Interviewer: The target is an acyl carrier protein from Microbacteriaceae, with this sequence: MTDVLLALKRIISTYSDLPSERVGEASTLAELDVDSIFAVELILEIEQLFGVRLSLDEIVADETLGMLADRIINHS

The starting binder is a nanobody: QVQLQESGGGLVQPGGSLRLSCAASGDVSRIKSVGWYRQSPGKQRELVATIFRDGLPLHVYSVKGRFTISRENAKNAWYLQMNSLKPEDTGVYYCHARLSRYTESWGQGTQVTVSS

Where do they meet?

Designer: On a mostly helical surface, including target R10, T14, Y15, F38 and L49, with loops supplying acidic D17 and D33. Numbering is sequential along each chain, without an antibody scheme. Every structure and binding outcome here is computed rather than measured.

Interviewer: Call the best design so far the parent. True or false: the binder mutant L56F/L58M would outperform it.

Designer: True, it is predicted to bind better and becomes the parent. In CDR2, F56 keeps leucine's contact with target R10 but loses L6. M58 trades target I11 for F50 while still touching A7 and L49. Elsewhere, binder K32 loses its salt bridge to target D17. The hydrophobic fit may improve, but neither mutation can take the credit alone.

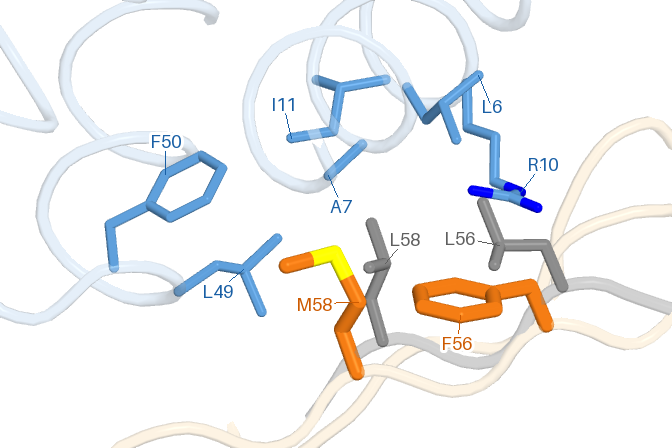
L56F/L58M near target L6, A7, R10, I11, L49 and F50, with old side chains gray, new ones orange and target residues blue. Dashes in these pictures mark polar contacts in a single prediction; only those that persist from model to model count as bonds in the text.

Interviewer: Does Y102H reduce affinity?

Designer: No, predicted affinity seems steady, so the parent stays. Either ring rests against target F38, which may be all this CDR3 position needs.

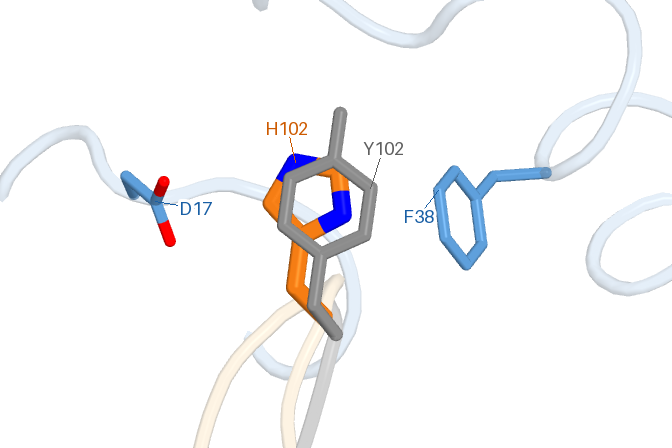
Y102H with target D17 and F38.

Interviewer: Does F52Y give better affinity than the parent has?

Designer: No, about equal predicted affinity. Both rings at this CDR2 position lie against target R10, I11 and T14. Tyrosine adds a hydrogen bond to target E45, perhaps only repaying the cost of taking its hydroxyl out of water. F52 stays.

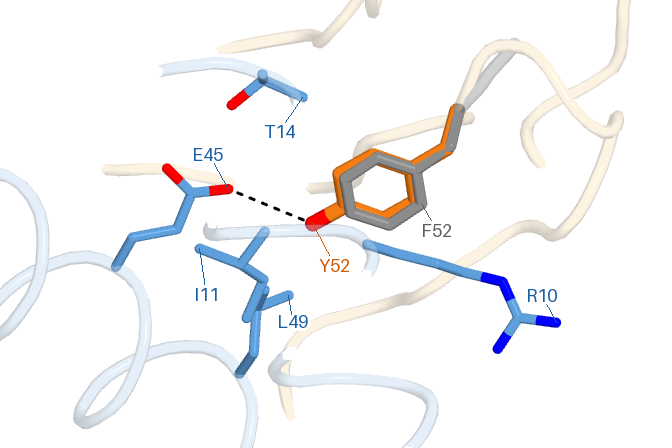
F52Y with target R10, I11, T14, E45 and L49.

Interviewer: What happens to binding with F56Y?

Designer: It is expected to stay level. Tyrosine leans on target R10 as phenylalanine does, and the hydroxyl finds no new partner. The parent keeps F56.

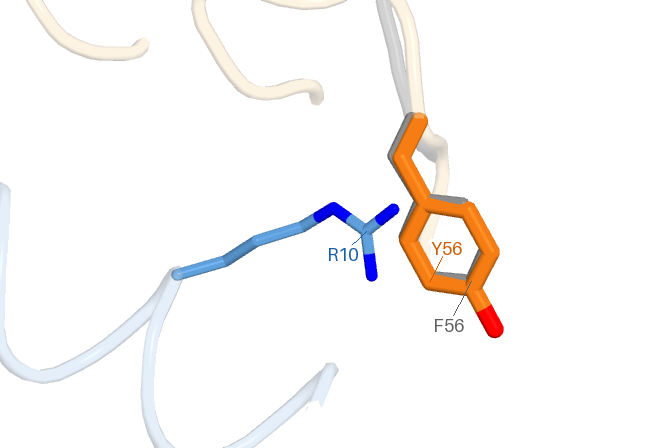
F56Y with target R10.

Interviewer: Is the D54N mutant predicted to bind more strongly?

Designer: No, it appears to bind far more weakly. In the parent's CDR2, D54 forms a salt bridge with target R10. Asparagine is similar in size but neutral, suggesting the charge matters. The mutant cannot be placed reliably, so its contacts are unknown.

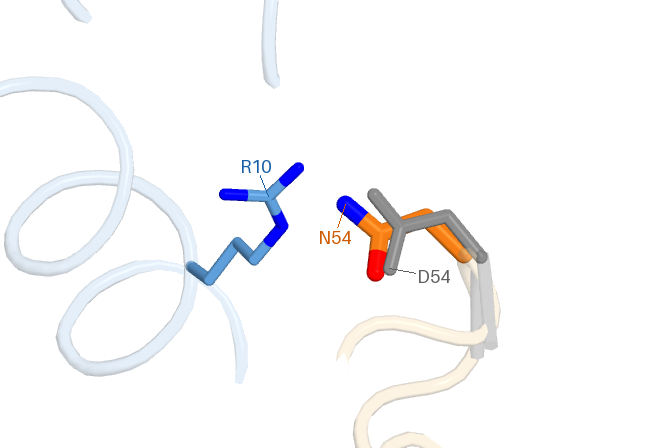
D54N overlaid on the parent's pose, with target R10.

Interviewer: Would you keep S100G or drop it?

Designer: Either way; computed binding doesn't shift, and the parent stands. Serine and glycine at this CDR3 position both only graze target T14 and D17.

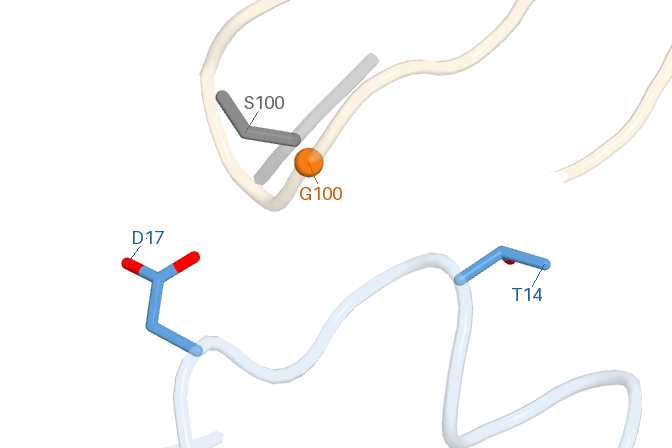
S100G with target T14 and D17.

Interviewer: True or false: D54E would outperform the parent.

Designer: False, it is predicted to underperform badly, with no dependable bound arrangement. Glutamate keeps the charge but is one carbon longer, so the pairing with target R10 probably depends on aspartate's geometry too.

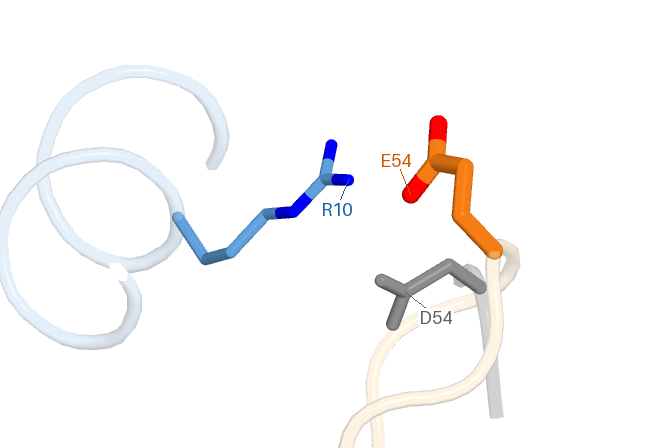
D54E with target R10.

Interviewer: Does S100A reduce affinity?

Designer: No, modelled affinity holds steady. Like serine, alanine hardly reaches target T14 and D17. Binder Y102 gains a hydrogen bond to target D35 without evident benefit, and S100 stays.

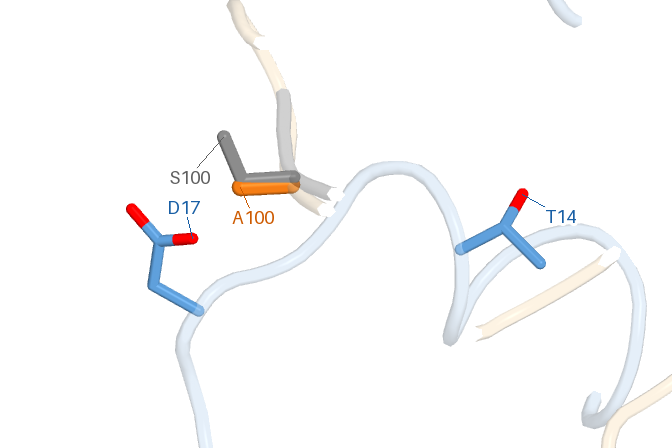
S100A with target T14 and D17.

Interviewer: Does F52W/H59Y give better affinity than the parent has?

Designer: No, much poorer predicted affinity. W52 still touches target R10 and hydrogen-bonds to T14, but loses phenylalanine's packing against I11 and T14. Binder position 59, also in CDR2, only brushes target L49 before and after. Tryptophan may be too bulky, though H59Y could share the blame.

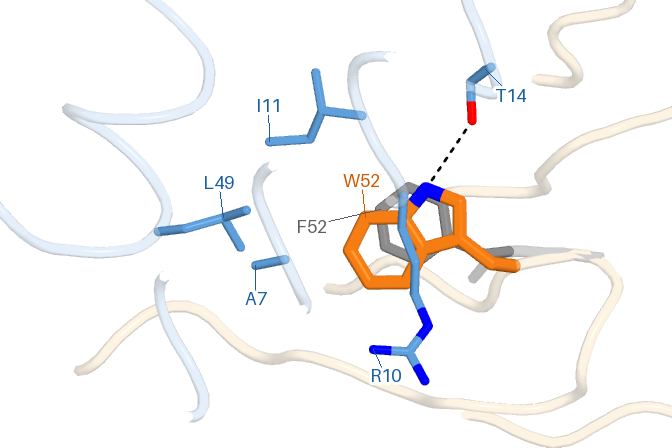
F52W with target A7, R10, I11, T14 and L49.

Interviewer: What happens when the binder carries D54R/R101K?

Designer: Predicted binding deteriorates sharply, and the mutant's placement is uncertain. D54R puts a positive charge where aspartate pairs with target R10, inviting repulsion. R101K replaces a CDR3 arginine that forms a salt bridge with target D33 and touches F38. The other mutations at position 54 make D54R the likelier cause, but it isn't isolated.

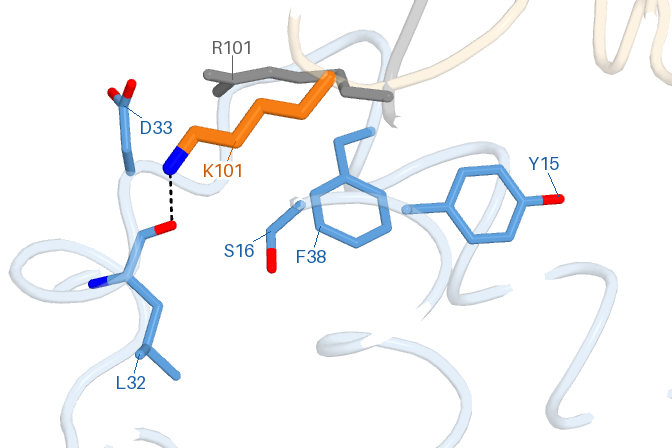
R101K with target Y15, S16, L32, D33 and F38.

Interviewer: Is K32R predicted to bind more strongly?

Designer: Yes, it appears stronger in the prediction and becomes the parent. In CDR1, lysine hydrogen-bonds to the backbone of target S13 and S16. Arginine bonds to that of T14 and S16, keeps the packing against T14, and restores the salt bridge to target D17. Its broad guanidinium group may reach backbone and acid together more easily.

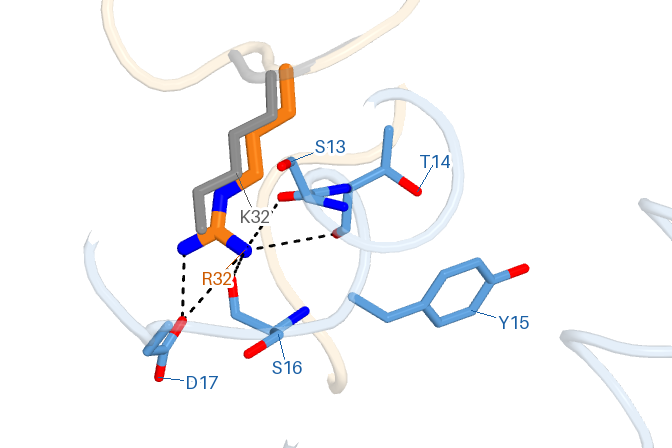
K32R with target S13, T14, Y15, S16 and D17.

Interviewer: Would you keep F56D or drop it?

Designer: Drop it; predicted binding suffers greatly. Aspartate replaces the ring's packing against target R10 with a salt bridge. Meanwhile, binder D54 loses its packing against that arginine, and binder M58 loses target F50. Nonpolar cover for R10 seems more useful than a second acid beside D54.

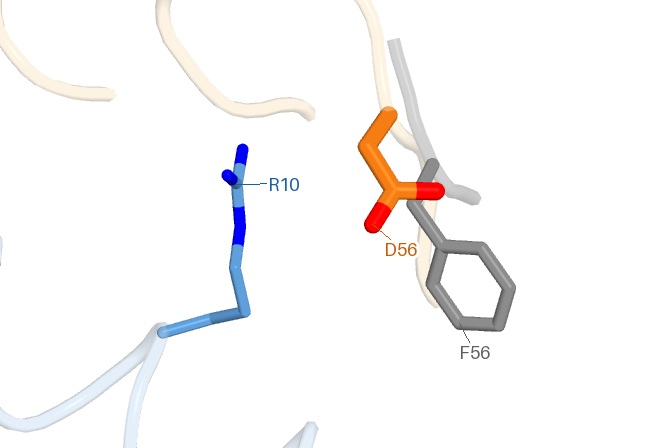
F56D with target R10.

Interviewer: True or false: R98L would outperform the parent.

Designer: False, it is expected to bind far worse. In CDR3, R98 lies across target T14 and Y15, whereas leucine reaches only Y15. Binder R32 and R101 also lose hydrogen bonds to the backbone of target S16 and D33, respectively, despite gaining other contacts. Arginine's length and charge may both suit this acidic target.

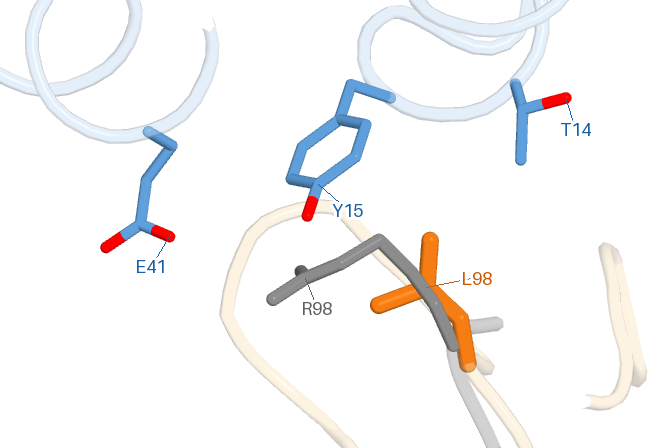
R98L with target T14, Y15 and E41.

Interviewer: Does R32L/R98T reduce affinity?

Designer: Yes, computed affinity falls steeply, and no trustworthy pose emerges. Leucine's side chain cannot reproduce R32's hydrogen bonds or its salt bridge to target D17, and threonine probably lacks R98's reach across target T14 and Y15. Their separate effects are unknown.

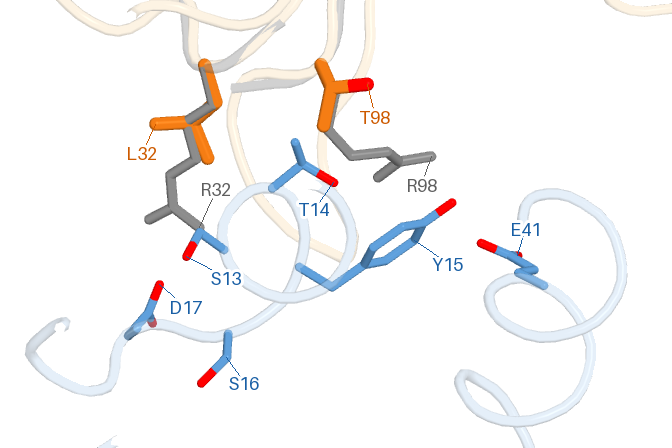
R32L/R98T overlaid on the parent's pose, with target S13 through D17 and E41.

Interviewer: Does S33G/D54N give better affinity than the parent has?

Designer: No, far poorer predicted affinity, again without a reliable placement. Binder S33, in CDR1, only skims target T14, while D54N removes the charge facing target R10. D54N alone causes a large predicted loss in an earlier parent, so this says little about glycine.

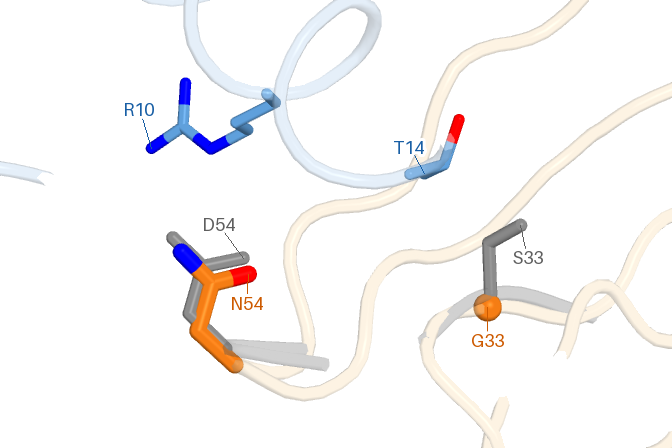
S33G/D54N overlaid on the parent's pose, with target R10 and T14.

Interviewer: What happens to binding with R101Q?

Designer: It is predicted to improve, and this mutant becomes the parent. Glutamine gives up arginine's salt bridge and packing with target D33, but keeps the hydrogen bond to its backbone and the contacts with Y15 and F38. It adds packing against target V34, a hydrogen bond to the D35 backbone, and a backbone-to-backbone bond with Y15. The shorter, neutral side chain may fit this loop well enough to outweigh the lost charge pair.

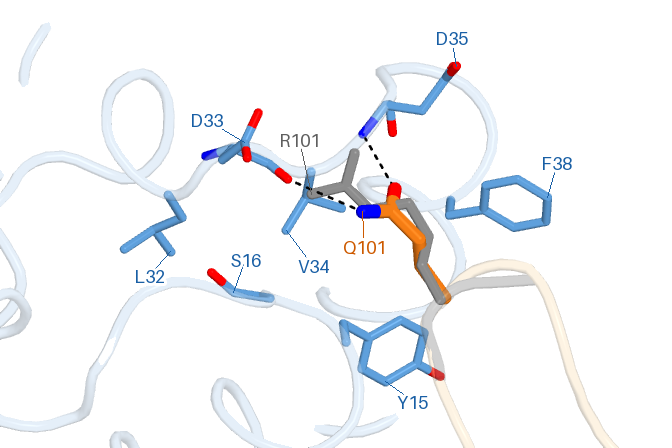
R101Q with target Y15, S16, L32, D33, V34, D35 and F38.

Interviewer: Which design is best overall?

Designer: K32R/L56F/L58M/R101Q, predicted to bind far better than the start, with a confidently modelled interface. Its sequence is: QVQLQESGGGLVQPGGSLRLSCAASGDVSRIRSVGWYRQSPGKQRELVATIFRDGFPMHVYSVKGRFTISRENAKNAWYLQMNSLKPEDTGVYYCHARLSQYTESWGQGTQVTVSS

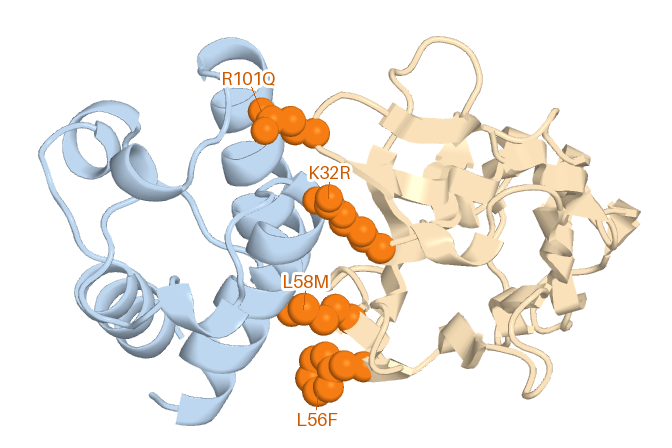
The final complex, with the target pale blue, the binder pale orange and side chains that differ from the start as orange spheres.

Interviewer: What does this target want from a binder?

Designer: Around target R10, the predictions favor aspartate at binder position 54, flanked by phenylalanine or tyrosine at 52 and 56. Methionine at 58, favored together with F56, covers target A7, L49 and F50. They favor arginine at 32 for target D17 and the nearby backbone, and at 98, which spans target T14 and Y15 and pairs with E41 in the final model. At 101, they prefer glutamine, bonding to the target's loop backbone. Position 100 tolerates small residues, and 102 accepts either ring tried.

They argue against neutralizing or lengthening binder D54, placing an acid at 56 or putting leucine at 98. Tryptophan at 52 and leucine at 32 are also suspect, though each appears only alongside another mutation.